Student: The target is a Nif11-like leader peptide family natural product from Cyanophyceae: MSVEAVNQFLQKVAEDQSLQTELASVLGTPNDRDLTTELAKQNGYDFTSEELWAEVQKRQAELTQKQEAGELEMSDEELEAVAGGVSPI

The starting design is a 63-residue minibinder: SSRELRKAIFMTIIQIEFAISEIRRKRKEAGGSPEAKKEIAKLIKQLKILIKLFKRLERRQAQ

Predicted structure:
Amino acid sequence: MSVEAVNQFLQKVAEDQSLQTELASVLGTPNDRDLTTELAKQNGYDFTSEELWAEVQKRQAELTQKQEAGELEMSDEELEAVAGGVSPI
Amino acid sequence: SSRELRKAIFMTIIQIEFAISEIRRKRKEAGGSPEAKKEIAKLIKQLKILIKLFKRLERRQAQ
Repeated sequence: MSVEAVNQFLQKVAEDQSLQTELASVLGTPNDRDLTTELAKQNGYDFTSEELWAEVQKRQAELTQKQEAGELEMSDEELEAVAGGVSPI
Repeated sequence: SSRELRKAIFMTIIQIEFAISEIRRKRKEAGGSPEAKKEIAKLIKQLKILIKLFKRLERRQAQ
């Protein structure tokens, strides 16, 4: 339930530039733990600060593992298919 | 500061995962339409920048 709310909030943040800007304004402040959960509640997502930061740490570890394994490198075929000299501006 | 680094890592993770999800979704759309190919190319460029930033931020965090 609550982990699902965290995931839904993070998806909304990624899609919504206004919400992303609001989140950026509260992160990095001394009270960012409380301000972040309050922002999420105002947008309909109910979770604790502990639940949020546990999920963030999990995602960081997963990305670190993928980066160390080379899995975040796009394949040459994928890059050539998309950016093979025909690049959108 | 430590809080600013945590913020930067958090926001970078969100943007990386969103870009990957969008690339996967657009590859499943309409069989490689010109519009989808253009959008995927933009997302790949963004993703490369974000991965470089993530690597840099993690090195700073480990210090």

How does it sit?

Tutor: All structures and outcomes here are computed predictions, not measurements. The binder uses two helices. On the first, F10 nestles among the target's L10, L23, L27, L52, W53 and V56, while R6 and E17 form salt bridges with target D32 and R59, respectively. The second runs along the target from Q60 to V82.

Student: The first trial makes binder replacements F18Y and K38R. F18 rests against target A14 and E15, while K38 has no lasting contact. What happens?

Tutor: Predicted binding is about the same, so the start remains the running best. Y18 keeps both partners, suggesting that the site tolerates an added hydroxyl.

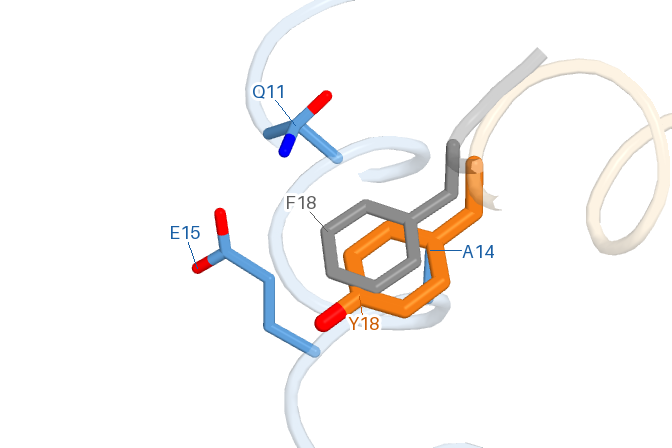
F18Y beside target Q11, A14 and E15, with the old side chain gray, the new one orange and target residues blue. Each close-up shows one of several predicted models, with close polar atoms joined by dashes; the text goes by what most predictions agree on, which may be fewer bonds.

Student: What about R3E, K7V, F18M and K45H? R3 lies along the target's G28–P30 loop, K7 touches target A24 and L27, and K45 has no partner.

Tutor: This comes out behind in the prediction. E3 leaves the loop for a salt bridge with target R33, V7 loses the hydrogen bond to target A24's backbone, and M18 touches target A14 and Q20. Losing backbone hydrogen bonds may outweigh the new charge pair.

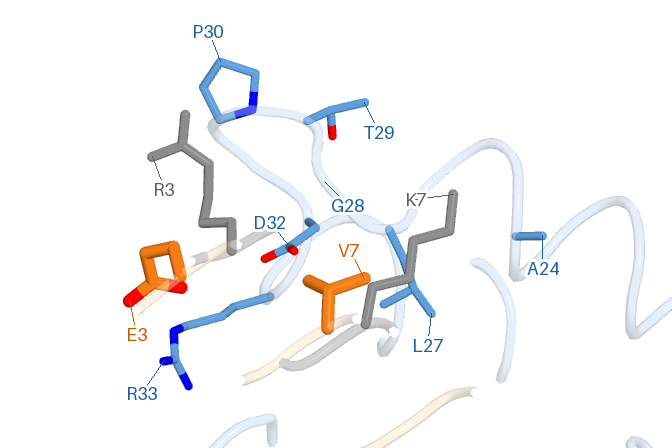
R3E and K7V with target A24, L27, G28–P30 and R33.

Student: Trial 3 combines F10Y in the hydrophobic pocket with M11F, A41L and K45E. M11 touches target Q20, L23 and L27, and A41 meets target V82.

Tutor: It is a large predicted loss, with no reliable placement of the binder. A buried hydroxyl or crowding at position 11 could be responsible, but neither is isolated.

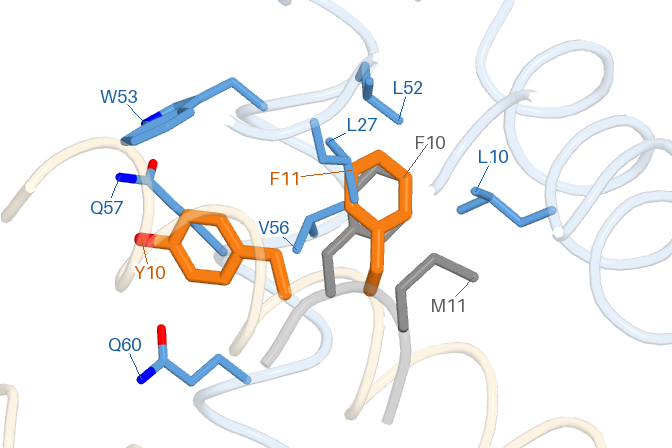
F10Y and M11F with target L10, L27, L52, W53 and V56.

Student: And R27K, K37N, I51L and E58V? R27 pairs with target E78, K37 has no steady partner, I51 touches target L72, and E58 hydrogen-bonds to target Q60 and T64.

Tutor: Predicted binding is stronger, and this becomes the running best. L51 keeps its contact and adds a backbone hydrogen bond to target Q67, V58 rests on target Q60, and K27 and N37 make no lasting contact. The second helix may sit better, though no single replacement can take the credit.

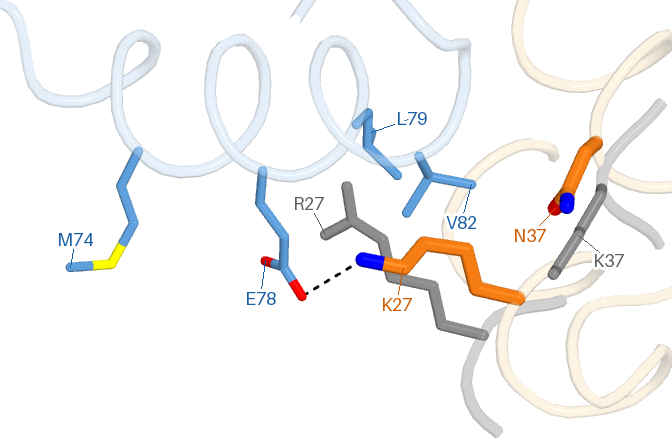
R27K and K37N with target M74, E78, L79 and V82.

Student: Trial 5 adds I16V, E17Q, K52L and F54L. I16 touches target L63, E17 pairs with target R59, K52 grazes target Q67, and F54 covers target Q60, L63 and T64.

Tutor: It comes out far behind in the prediction. Q17 loses the salt bridge and meets target A14 and I89, while L54, like V16, touches only target L63. The missing charge and ring are plausible causes.

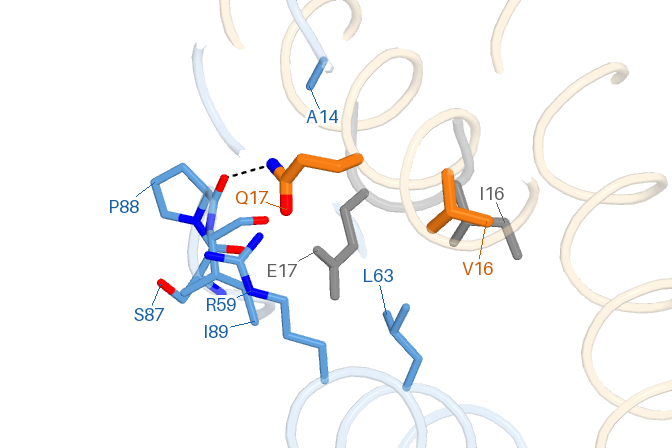
E17Q and I16V with target A14, R59, L63 and I89.

Student: How about R6Q, I9R, I14L and K48E? Besides its salt bridge, R6 leans on target W53. I9 touches target Q60, I14 meets target V13 and A14, and K48 currently has no steady partner.

Tutor: Predicted binding is much weaker, and the binder sits differently. Q6, R9 and E48 make no lasting contact, and L14 only brushes target L10, L23 and L27. The first helix may have lost the contacts that position it.

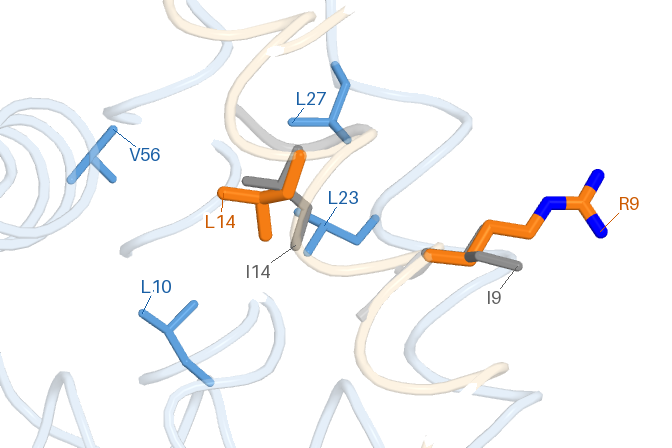
I14L and I9R with target L10, L23, L27 and V56, the old binder overlaid on the new pose.

Student: Trial 7 changes R6 and F18 again, through R6M and F18L, alongside I40L and L47K at positions without steady contacts.

Tutor: The predicted loss is large, and no dependable arrangement emerges. Methionine cannot form a salt bridge with target D32, which may contribute.

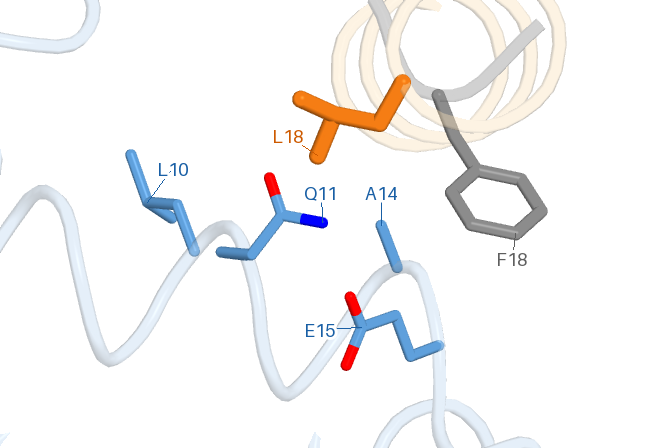
F18L overlaid on the earlier pose, near target L10, Q11, A14 and E15.

Student: What of R24N and L51T? R24 has no regular partner, while L51 contacts target Q67 and L72.

Tutor: The prediction is essentially level, so neither is kept. T51 preserves both contacts, probably because the hydrogen bond uses its backbone and threonine still offers some packing surface.

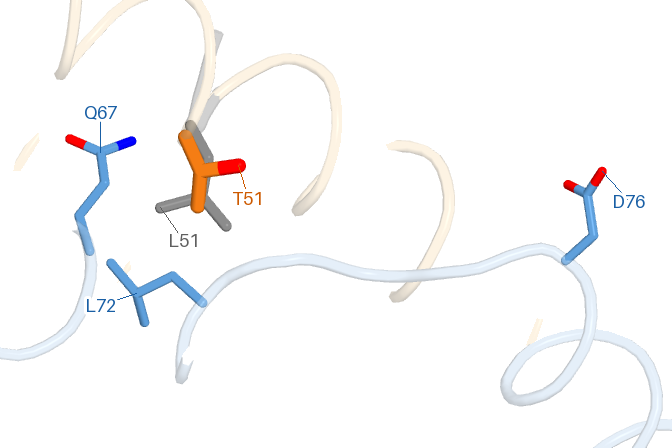
L51T with target Q67, L72 and D76.

Student: Trial 9 makes R3K, K27R, L51Q and Q61R. R3 still follows the target's loop, K27 is unengaged, and Q61 hydrogen-bonds to target Q60.

Tutor: This falls far behind in the prediction. K3 gains a salt bridge with target D32 but loses target T29 and P30. R27 reaches target V82, while Q51 and R61 retain their positions' contacts. Reduced loop coverage may matter, but the contacts do not explain so large a drop.

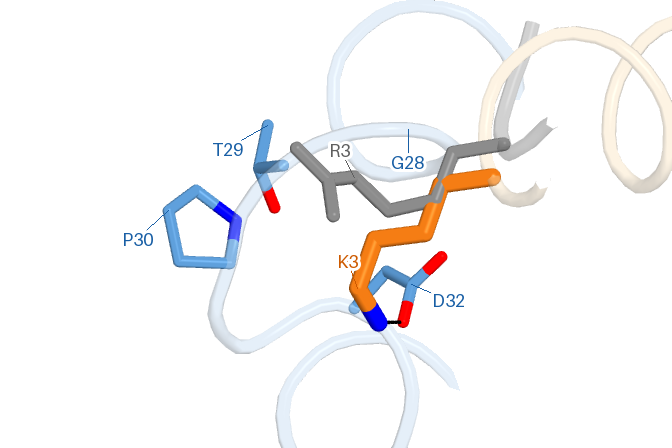
R3K with target G28, T29, P30 and D32.

Student: And I13L, E17V, F54I and Q61E? I13 touches target Q60 and L63, on the same target helix that E17, F54 and Q61 contact.

Tutor: Predicted binding is far weaker, with the binder's position uncertain. As in trial 5, E17's charge and F54's ring disappear together, so either or both might matter.

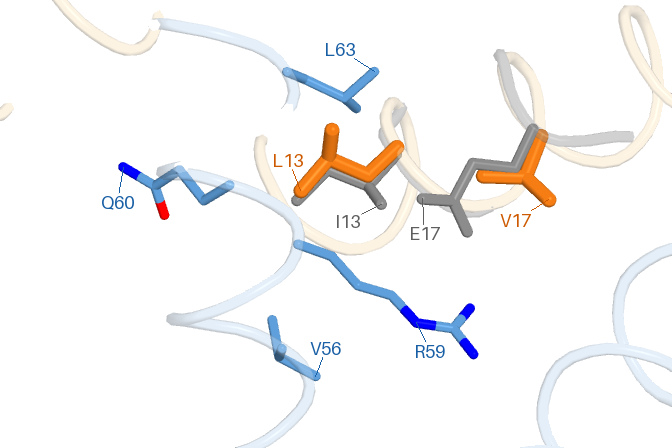
E17V and I13L overlaid on the earlier pose, with target V56, R59, Q60 and L63.

Student: Trial 11 has R6H, I9H, F54S and V58E. R6 pairs with target D32, and the other three all touch target Q60.

Tutor: The result is a large predicted loss, without a trustworthy placement. Giving up arginine and several hydrophobic side chains probably removes support from both helices.

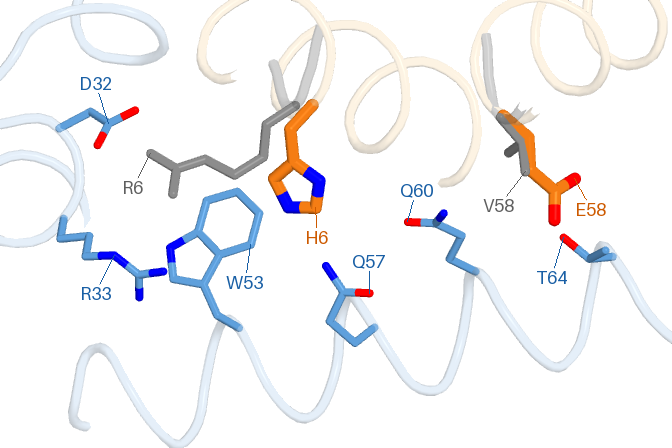
R6H and V58E overlaid on the earlier pose, with target D32, R33, W53, Q60 and T64.

Student: What about I9L, F10I, F18P and I23G? I9 meets target Q60, F10 fills the pocket, F18 covers target A14 and E15, and I23 has no steady contact.

Tutor: The design comes out far behind in the prediction and cannot be placed reliably. Proline and glycine tend to destabilize helices, and isoleucine may fill the pocket poorly.

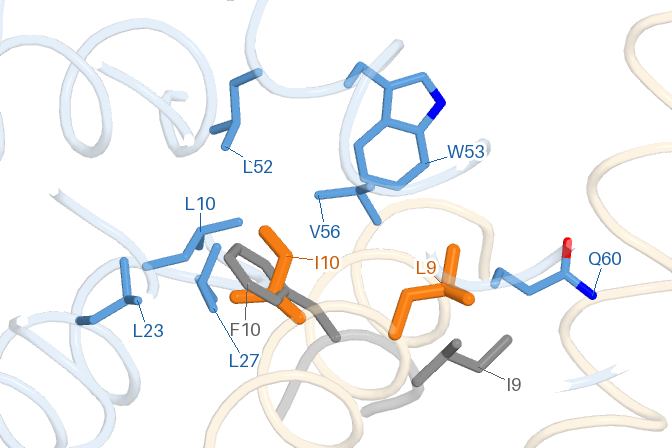
F10I and I9L with target L10, L23, L27, W53, V56 and Q60.

Student: Trial 13 pairs R3Q, at the target's loop, with K27R, at an unengaged position.

Tutor: Predicted binding is weaker. Q3 touches only target G28, and R27 grazes target E78. Arginine may cover the loop better than glutamine, lysine or glutamate, although R3 never changes alone.

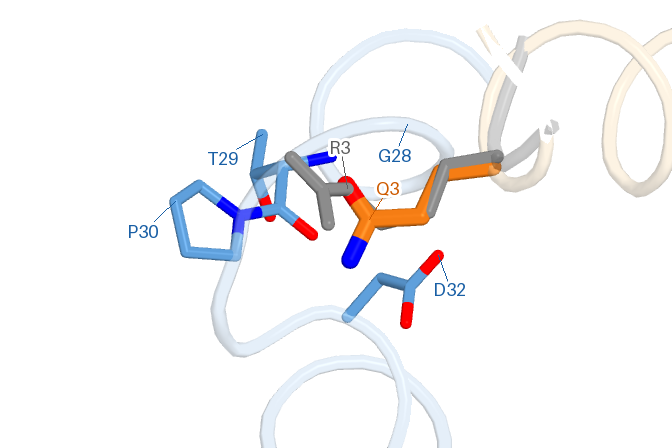
R3Q with target G28, T29, P30 and D32.

Student: And A41V with I44A? In the running best, A41 has no lasting contact and I44 lies against target L79 and E80.

Tutor: That is a predicted gain, and both are carried forward. V41 meets target V82 and A83, while A44 only brushes target M74 and L79. Binder N37 now hydrogen-bonds to target V82's backbone, and I40 touches that valine too. Redistributing bulk may let this target segment settle closer.

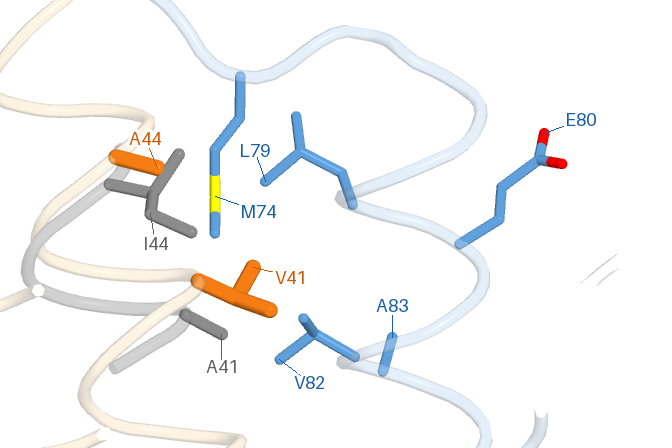
I44A and A41V with target M74, L79, E80, V82 and A83.

Student: Trial 15 makes R3K, F10Y, F18L and N37G, changing the residues at the target's loop, pocket, A14–E15 patch and V82.

Tutor: Predicted binding is much weaker, with no convincing placement. The pocket may disfavor tyrosine's hydroxyl, but the other replacements could also disturb contacts.

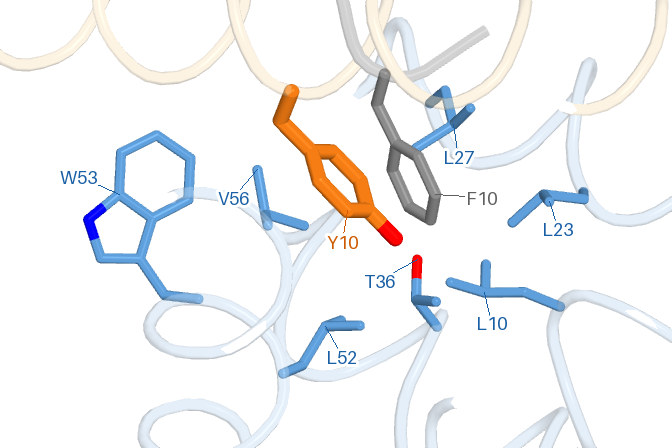
F10Y among target L10, L23, L27, L52, W53 and V56.

Student: How do E4M, I16V, F18Y and K48R fare? E4 has no steady partner, I16 touches target L63, and F18 covers target A14 and E15. K48 now touches target E73 and pairs with target D76.

Tutor: They come out ahead in the prediction and join the running best. R48 forms salt bridges with both target acids and hydrogen-bonds to target M74's backbone. M4 reaches target G28, while V16 and Y18 keep the old contacts. Arginine's broad charged group plausibly suits this acidic patch, though its contribution is not isolated.

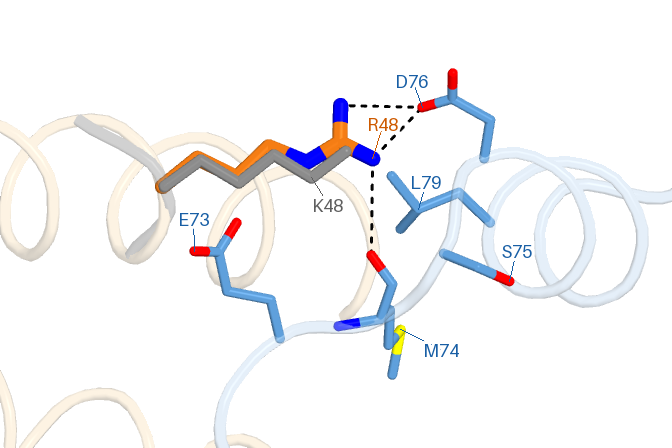
K48R with target E73, M74, S75, D76 and L79.

Student: And F10Y with L51H? F10 occupies the pocket, and L51 touches target Q67, L72 and E73.

Tutor: This is a large predicted loss, leaving no reliable structure to inspect. Every variant carrying F10Y fares this way, suggesting a cost to burying the hydroxyl, although H51 may contribute.

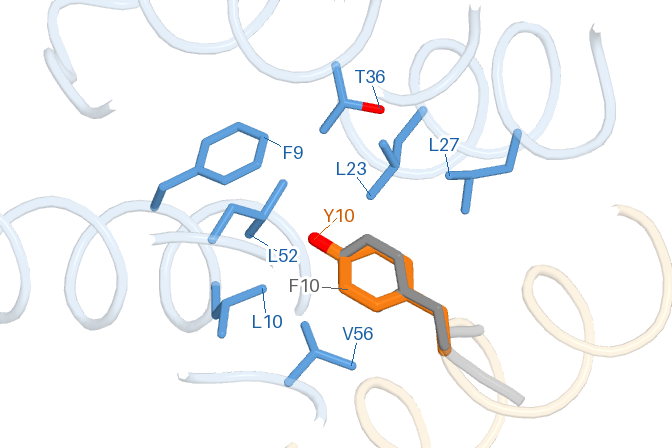
F10Y among target F9, L10, L23, L27, L52 and V56.

Student: Which design is best overall?

Tutor: The one from trial 16, which also carries the replacements from trials 4 and 14. Its interface is confidently modelled, and its predicted binding is far stronger than the start's: SSRMLRKAIFMTIIQVEYAISEIRRKKKEAGGSPEANKEIVKLAKQLRILLKLFKRLVRRQAQ

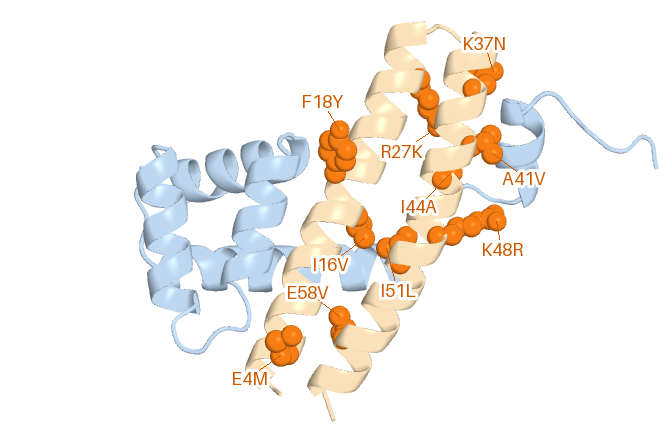
The final complex, with the target pale blue, the binder pale orange and side chains that differ from the start as orange spheres.

Student: What does this target want from a binder?

Tutor: The predictions favor phenylalanine at binder position 10 in the hydrophobic pocket, flanked by nonpolar I9, M11, I13 and I14. Around that core, they favor R3 along the target's G28–P30 loop, R6 opposite target D32, and E17 opposite target R59.

On the second helix, they favor aromatic F54 against target Q60, L63 and T64, arginine at 48 by target E73 and D76, and valine at 41 against target V82 and A83, together with a small alanine at 44. Binder position 18 tolerates tyrosine, and 51 tolerates threonine.

Because the replacements come in groups, these preferences remain inferences. The predictions argue against adding a hydroxyl at 10, shortening R3, removing the charges at 6 or 17, shrinking F54, or putting proline or glycine within the helices.